Student: The target is an HPt domain-containing protein from Harpellales, possibly just one domain of it. Its site is a mostly helical surface, mixing hydrophobic side chains with polar and charged ones.

The target sequence is: MQDSEILDHNIFNQLVEMDDDEHVFLSQLILNYFKHAETTFDKIRYCINTGDLDQLSRLGHSLKGSSASIGLTRMKQACERLQVLGKYKEQVDSNMPDEYLIEAAKIELKATEIEYKRVEEMFIYFFENQ

The starting design, an 86-residue minibinder, is: SRELRKELKEKIKKLQREIVTLIRQAEIESAKGETEELKAKKEELDAINIAYFQAVYDYNQAGLDKEKLEAVMAKAEEIEARLNAV

Folding the sequences together gives this model.
Amino acid sequence: MQDSEILDHNIFNQLVEMDDDEHVFLSQLILNYFKHAETTFDKIRYCINTGDLDQLSRLGHSLKGSSASIGLTRMKQACERLQVLGKYKEQVDSNMPDEYLIEAAKIELKATEIEYKRVEEMFIYFFENQ
Amino acid sequence: SRELRKELKEKIKKLQREIVTLIRQAEIESAKGETEELKAKKEELDAINIAYFQAVYDYNQAGLDKEKLEAVMAKAEEIEARLNAV
């Protein structure tokens, strides 16, 4: 039950099936995801500090896609919330002050980083117990 | 379609190894000192990595659908061309 909330097993099993007997492909794919996520978090923090809502939306969309691609359902949803905040004035209320959206983005980024930490711990455990 | 899917799978696995190698090499060089050229290289590698994740997902969703597999092959070839240009 807990695993289905964090990880889409149908998508993840497809990745496992691509691997050979050594699990080299899967481990490298996941490490690549971590590298990409860490880089994206740094860029998102910069966008929040500079008030760049358009770039925030693009970065949220990017990490959402990567997360979905490997079955990280909660990461995908968290990144989608960041994307929506960056597009908020365009899609919801053009009169919303940027200050409120930036503060909401700080809160959502913290929540996303918490989910990311959970994902890290899950995969570290998975690969250590192969 | 089976033969195409098998060929595409091996190409996808080869591309991952190449991406990982180049990212690792760029990080080693960054530790020695950052340049504008190296920053641009790392940004391109990040963009390639993003496209790569999408290609992997599309590969698995394609199943044995020939048109979808051909589309993924085109993406893989584009990724390969971008890697060779880095």

How do they meet?

Tutor: Every structure and outcome here is computed rather than measured, so treat each as a plausible but untested prediction. The binder's first helix lies against target Met18, Phe25 and Gln28. Its second runs from target Lys43 and His36 to Gln14, setting binder Phe53 among target Leu29, Tyr33 and Ile70. Each candidate makes changes to the best binder so far, the incumbent.

Student: Does changing glutamate 27 to aspartate, tyrosine 52 to valine and asparagine 60 to tyrosine retain, exceed or fall short of the incumbent's binding?

Tutor: It falls far short in the prediction. On the second helix, Tyr60 reaches beyond target Gln14 to Leu15 and Met18, but neighboring binder Gln61 loses its hydrogen bond, and Val52 makes no lasting contact. On the first, Asp27 keeps the salt bridge to target Lys35 without the packing. No single change can be blamed.

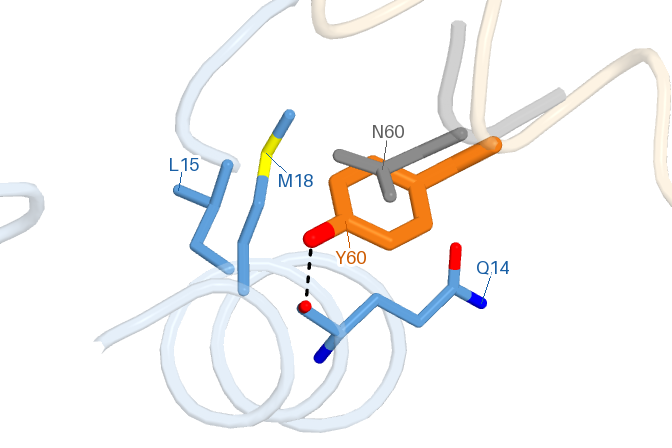
Asparagine 60 to tyrosine, old side chain gray and new orange, with target Gln14, Leu15 and Met18 in blue. Only one of the repeated predictions is pictured each time, with dashes for its possible hydrogen bonds; the text goes by what most predictions agree on, which may be fewer bonds.

Student: Could isoleucine 50 to phenylalanine, tyrosine 59 to tryptophan and glutamine 61 to asparagine cost the binder some grip?

Tutor: Yes, the modelled grip loosens greatly. Along the second helix, position 50 trades target His36 for Ser62, Trp59 still meets target Met18, and the shorter Asn61 lets go of target Gln14. A ring may be too bulky for position 50.

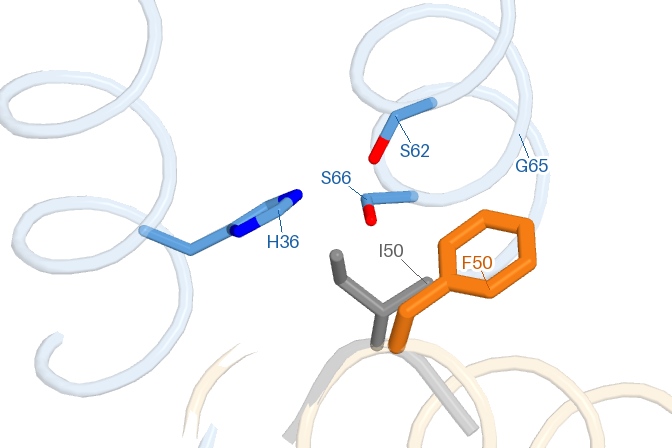
Isoleucine 50 to phenylalanine, with target His36 and Ser62.

Student: What's the binding verdict on glutamate 43 to aspartate with asparagine 49 to tyrosine?

Tutor: Indifferent: no real difference is predicted. Tyr49 rests against target Asn32 instead of hydrogen bonding to it. Binder positions 43 and 46 both lose their salt bridges to target Lys43, suggesting that those charge pairs contribute little.

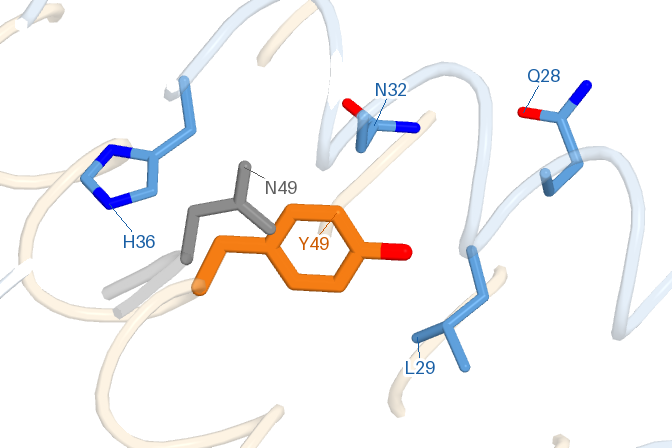
Asparagine 49 to tyrosine, near target Asn32 and His36.

Student: Do glutamine 16 to tyrosine, glutamine 54 to tyrosine and glutamine 61 to threonine reduce affinity?

Tutor: Yes, predicted affinity drops sharply. Tyr16, on the first helix, adds hydrogen bonds to target Asn32 and the Gln28 backbone, and Tyr54 adds one to the target's His61 backbone. However, Thr61 loses target Gln14, and binder Glu43 loses its salt bridge. New hydrogen bonds need not repay the cost of displacing water.

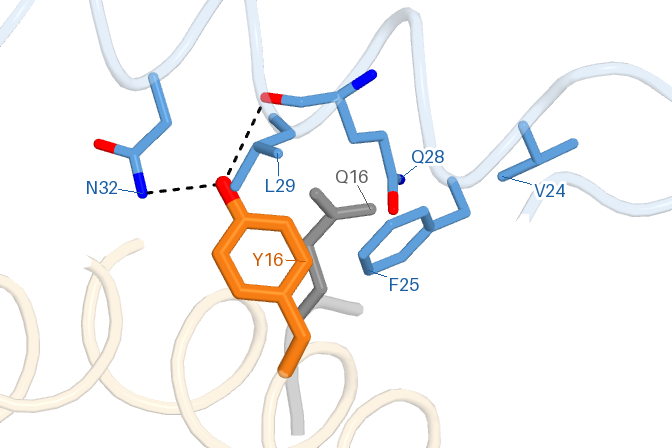
Glutamine 16 to tyrosine, with target Phe25, Gln28 and Asn32.

Student: Sort tyrosine 57 to valine with asparagine 60 to isoleucine: stronger binder, weaker binder or no change.

Tutor: Much weaker, as modelled. Val57 keeps target Ser69 but no longer reaches Ile11. Ile60 gains target Leu15, while the hydrogen bond from binder Gln61 disappears again, so replacing Asn60 may disturb its neighbor.

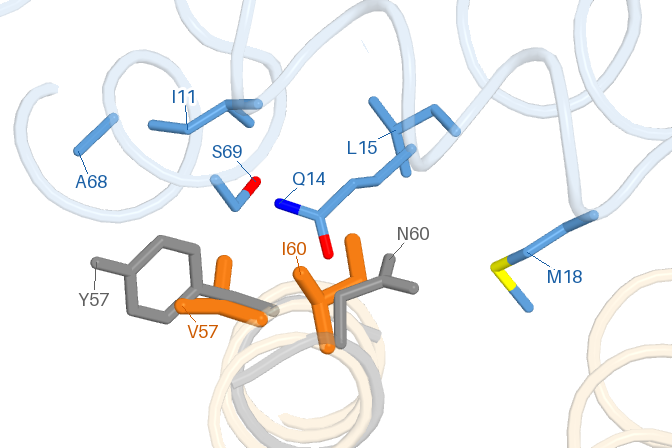
Asparagine 60 to isoleucine and tyrosine 57 to valine, with target Ile11, Gln14, Leu15 and Ser69.

Student: Are glutamine 16 to asparagine, arginine 17 to tyrosine and isoleucine 19 to valine a help, a hindrance or neither?

Tutor: Neither, really, for predicted binding. All sit on the first helix. Asn16 keeps target Phe25 and Leu29 but gives up Gln28, while binder Ile12 picks up target Met18. Positions 17 and 19 only graze the target before and after, which may explain their tolerance.

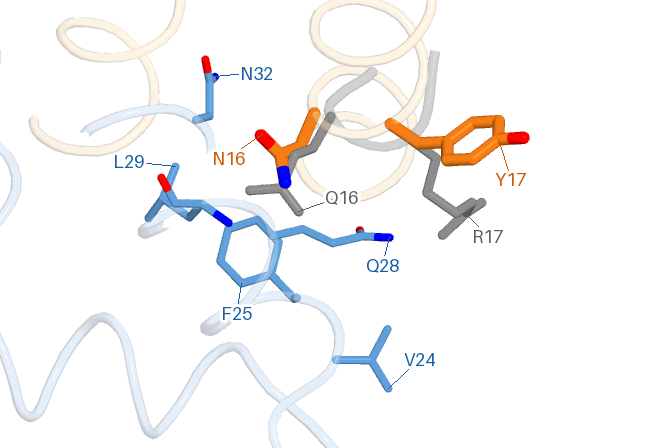
Glutamine 16 to asparagine and arginine 17 to tyrosine, with target Phe25, Gln28 and Leu29.

Student: Does the candidate with lysine 6 to glutamate, glutamate 67 to alanine and lysine 75 to glutamate retain, exceed or fall short of the incumbent's binding?

Tutor: It is predicted to fall far short. Position 6 is on the first helix, the others are on the third, and none has a stable target contact in either form. Yet the binder shifts, separating its Lys13 from target Phe25 and its Gln16 from target Leu29. The contacts don't explain why.

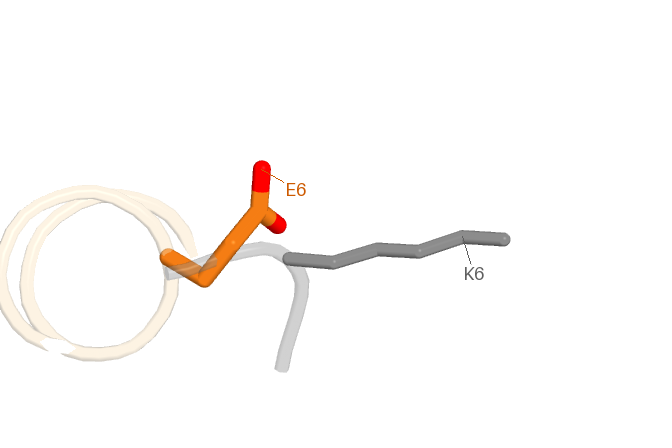
Lysine 6 to glutamate, with no target residue near enough to draw.

Student: Could lysine 9 to methionine, glutamate 43 to phenylalanine and valine 56 to glycine cost some grip?

Tutor: Yes, the computed grip loosens considerably. Met9 touches target Met18 as lysine does, and Phe43 cannot form a salt bridge with target Lys43. Gly56 removes a light touch on target Leu15 and Met18. Glycine also tends to destabilize helices, which could matter here.

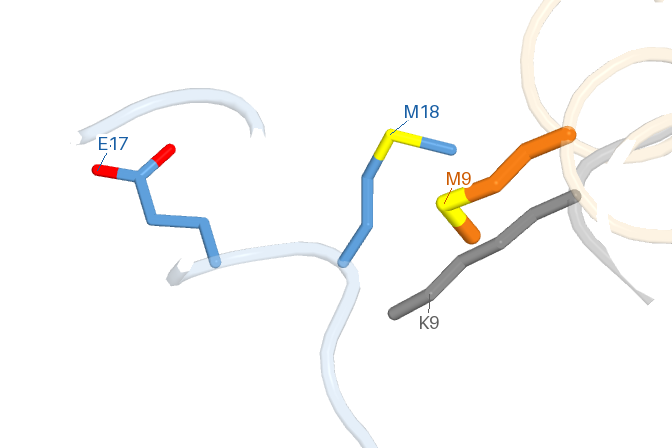
Lysine 9 to methionine, beside target Glu17 and Met18.

Student: What's the verdict on asparagine 49 to histidine with asparagine 60 to histidine?

Tutor: Unfavorable: much weaker binding is expected. In the incumbent, these small amides meet target Asn32 and Gln14, respectively. Rings may fit less easily, but the candidate cannot be placed reliably, so its contacts are unknown.

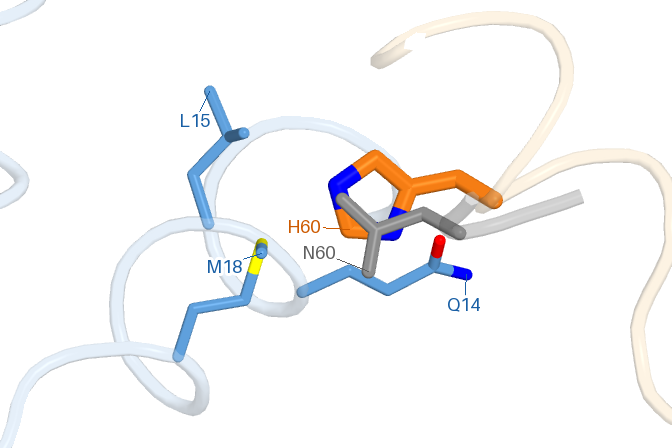
Asparagine 60 to histidine, with target Gln14, Leu15 and Met18.

Student: Do lysine 13 to serine, phenylalanine 53 to threonine and valine 56 to tryptophan reduce affinity?

Tutor: Yes, computed affinity falls steeply, and no dependable arrangement emerges. The incumbent's Phe53 nestles among target Leu29, Asn32, Tyr33, Ser66 and Ile70, and its Lys13 lies on target Phe25. Smaller side chains probably leave gaps there, though crowding by Trp56 could also contribute.

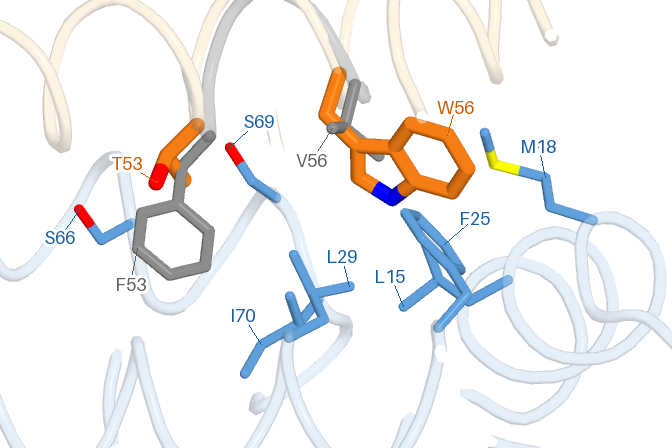
Phenylalanine 53 to threonine and valine 56 to tryptophan, overlaid on the incumbent's pose, with target Met18, Leu29 and Ile70.

Student: Which bin takes lysine 13 to tryptophan with asparagine 60 to tryptophan: stronger, weaker or no change?

Tutor: Weaker, by a wide predicted margin. Trp13 keeps lysine's contacts and adds target Asp20, while Trp60 spreads over target Ile11, Gln14 and Leu15. Binder Glu43 and Gln61 lose their polar links. Touching more residues does not guarantee a better fit.

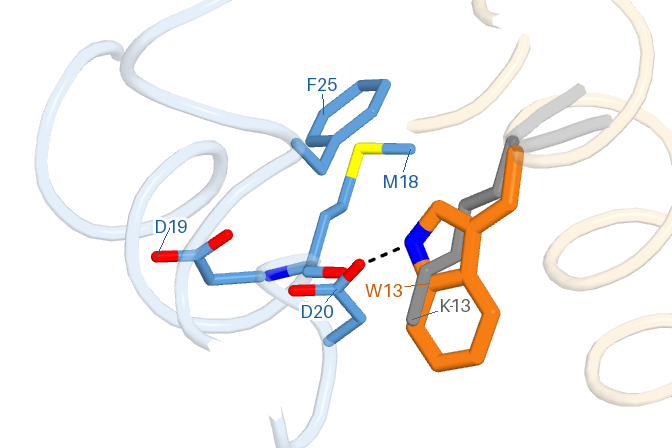
Lysine 13 to tryptophan, with target Met18, Asp20 and Phe25.

Student: Could you give me your verdict on lysine 9 to tyrosine with arginine 17 to tyrosine: help, hindrance or neither?

Tutor: Neither, as modelled. Tyr9 stays against target Met18 and adds a hydrogen bond to its backbone, while Tyr17 has no consistent partner. Binder Glu43 loses its salt bridge, which again looks dispensable.

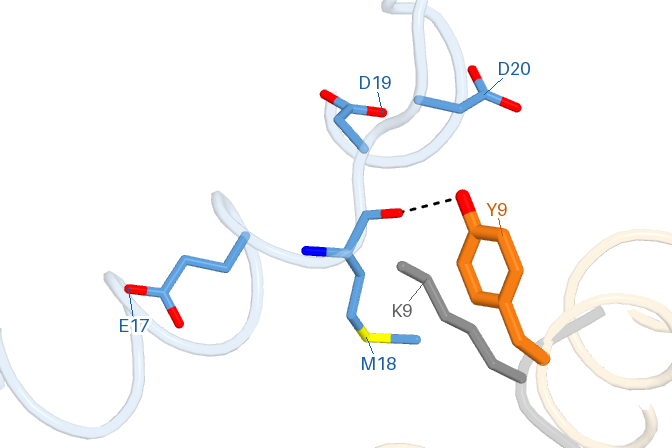
Lysine 9 to tyrosine, near target Met18, Asp19 and Asp20.

Student: Determine whether lysine 13 to arginine, phenylalanine 53 to alanine and tyrosine 59 to asparagine together retain, exceed or fall short of the incumbent's binding.

Tutor: They fall far short in the prediction, with no trustworthy placement. The incumbent's Lys13 and Tyr59 both engage target Met18, so either change could matter. Still, both candidates lacking Phe53 fare this way, suggesting that its ring anchors the binder in a largely hydrophobic pocket.

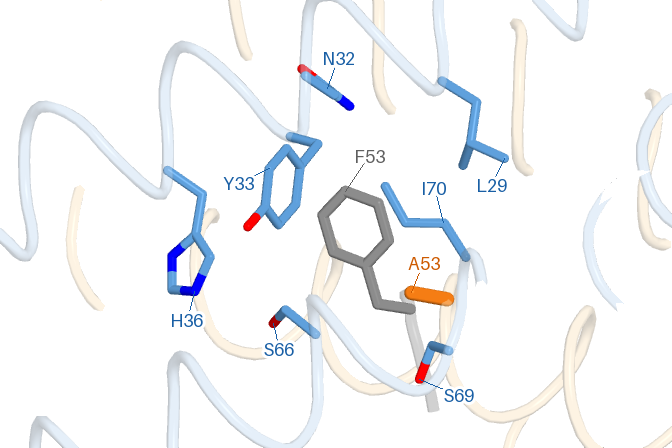
Phenylalanine 53 to alanine, overlaid on the incumbent's pose, with target Leu29, Tyr33 and Ile70.

Student: Could arginine 17 to glutamate with tyrosine 57 to lysine cost some grip?

Tutor: No, the modelled grip stays about the same. Position 17 merely brushes target Gln28 with either charge. Lys57 keeps target Ser69 but loses Ile11, and binder Gln61 loses its bond to target Gln14. Those losses alone therefore seem unlikely to explain the earlier setbacks.

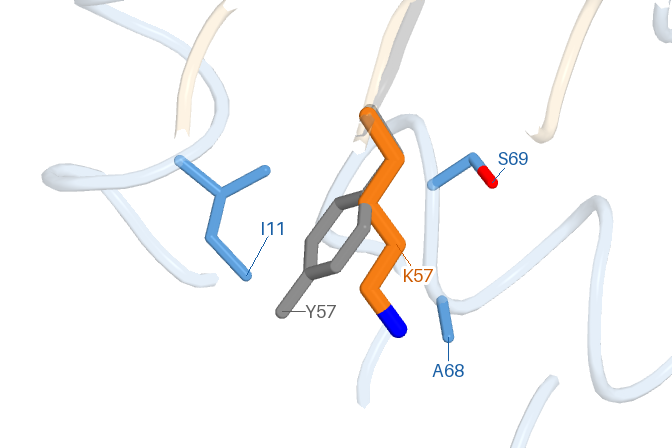
Tyrosine 57 to lysine, with target Ile11, Ala68 and Ser69.

Student: What's the binding verdict on tyrosine 52 to isoleucine, tyrosine 57 to tryptophan and tyrosine 59 to isoleucine?

Tutor: Unfavorable: far weaker predicted binding, so the starting design remains the incumbent. Trp57 adds target Ala68 and Ile59 keeps target Met18, while binder Glu43 and Gln61 lose their polar links. Ile52, like valine earlier, loses the faint contact with target Phe25 and Leu29. Position 52 may need a ring's reach.

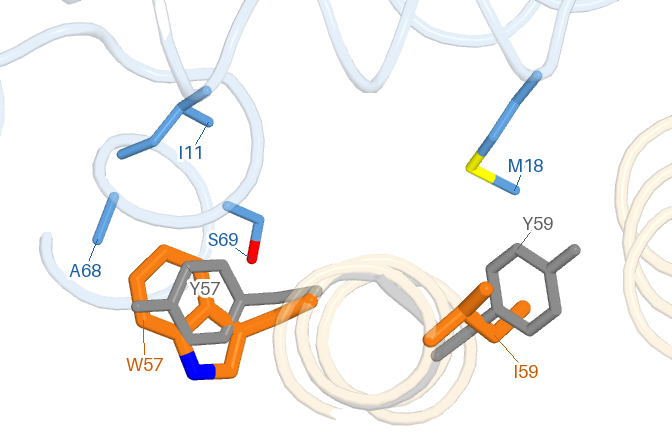
Tyrosine 57 to tryptophan and tyrosine 59 to isoleucine, with target Ile11, Met18 and Ala68.

Student: Does glutamine 16 to asparagine with isoleucine 50 to valine reduce affinity?

Tutor: No, predicted affinity increases, and this candidate becomes the incumbent. Asn16 leaves target Leu29 but hydrogen bonds to Asn32 and the Phe25 backbone. Val50 keeps target His36 with less bulk, binder Val20 gains target Gln28, and binder Asn49 moves its hydrogen bond to the target's Asn32 backbone. The smaller side chains may let the helices settle better, though neither is tested alone.

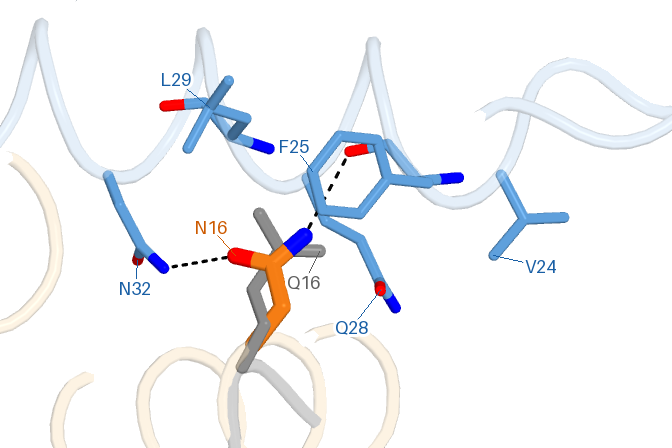
Glutamine 16 to asparagine, with target Phe25, Gln28 and Asn32.

Student: Sort asparagine 16 to glutamine, isoleucine 19 to leucine and tyrosine 52 to phenylalanine, taken together: stronger, weaker or no change.

Tutor: A stronger binder, by prediction, so these changes carry forward alongside Val50. Restored Gln16 keeps the bond to the target's Phe25 backbone but not to Asn32, which Leu19 only skims, as isoleucine does. Where Tyr52 leans on target Leu29, Phe52 also meets Phe25. Binder Ile12 and Val56 close on that same ring, and Val56 on target Met18. Shedding the hydroxyl plausibly suits this greasy patch.

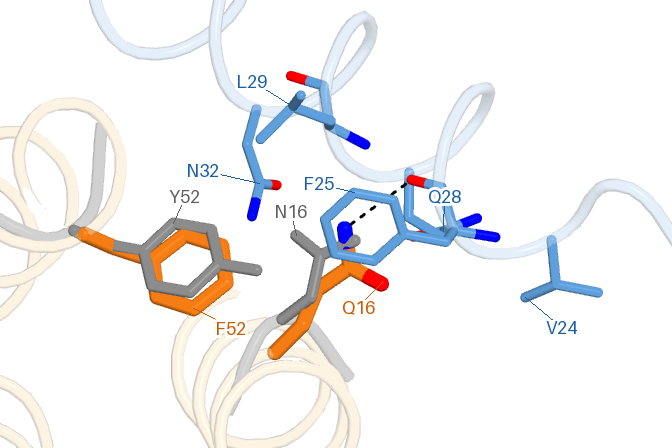
Asparagine 16 to glutamine and tyrosine 52 to phenylalanine, with target Phe25, Gln28 and Leu29.

Student: Which design is best overall?

Tutor: That last candidate, with a confidently modelled interface and far better predicted binding than the start. Its net changes are isoleucine 19 to leucine, isoleucine 50 to valine and tyrosine 52 to phenylalanine.

Its sequence is: SRELRKELKEKIKKLQRELVTLIRQAEIESAKGETEELKAKKEELDAINVAFFQAVYDYNQAGLDKEKLEAVMAKAEEIEARLNAV

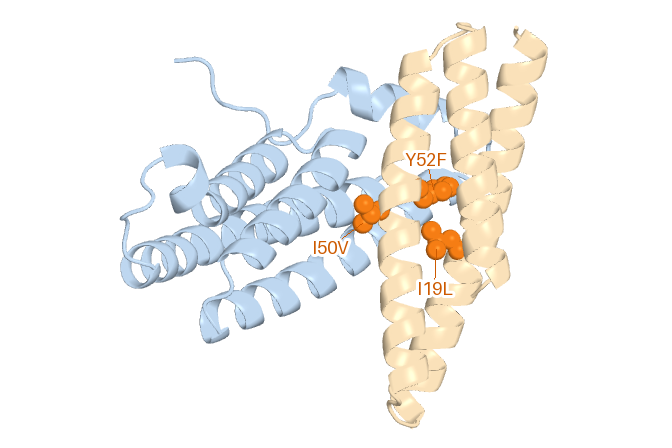
The final complex, target pale blue and binder pale orange, with side chains that differ from the start as orange spheres.

Student: What does this target want from a binder?

Tutor: The predictions favor a hydrophobic center: binder Phe53 among target Leu29, Tyr33 and Ile70, with binder Ile12, Phe52, Val56 and Tyr59 covering the target's Met18 and Phe25 patch. They favor a compact Val50 against target His36. Around that center, binder Lys13, Gln16 and Asn49 offer hydrogen bonds to the target's backbone, and binder Asn60 and Gln61 present amides to target Gln14. Binder position 17 and the salt bridges to target Lys43 appear negotiable.

They disfavor candidates that shrink binder Phe53, remove the ring at 52, put glycine or tryptophan at 56, or add bulk at 50 or 60. Even charge changes away from the interface deserve caution. Because every candidate combines changes, these preferences are inferences, but they point toward a close hydrophobic fit reached through small adjustments.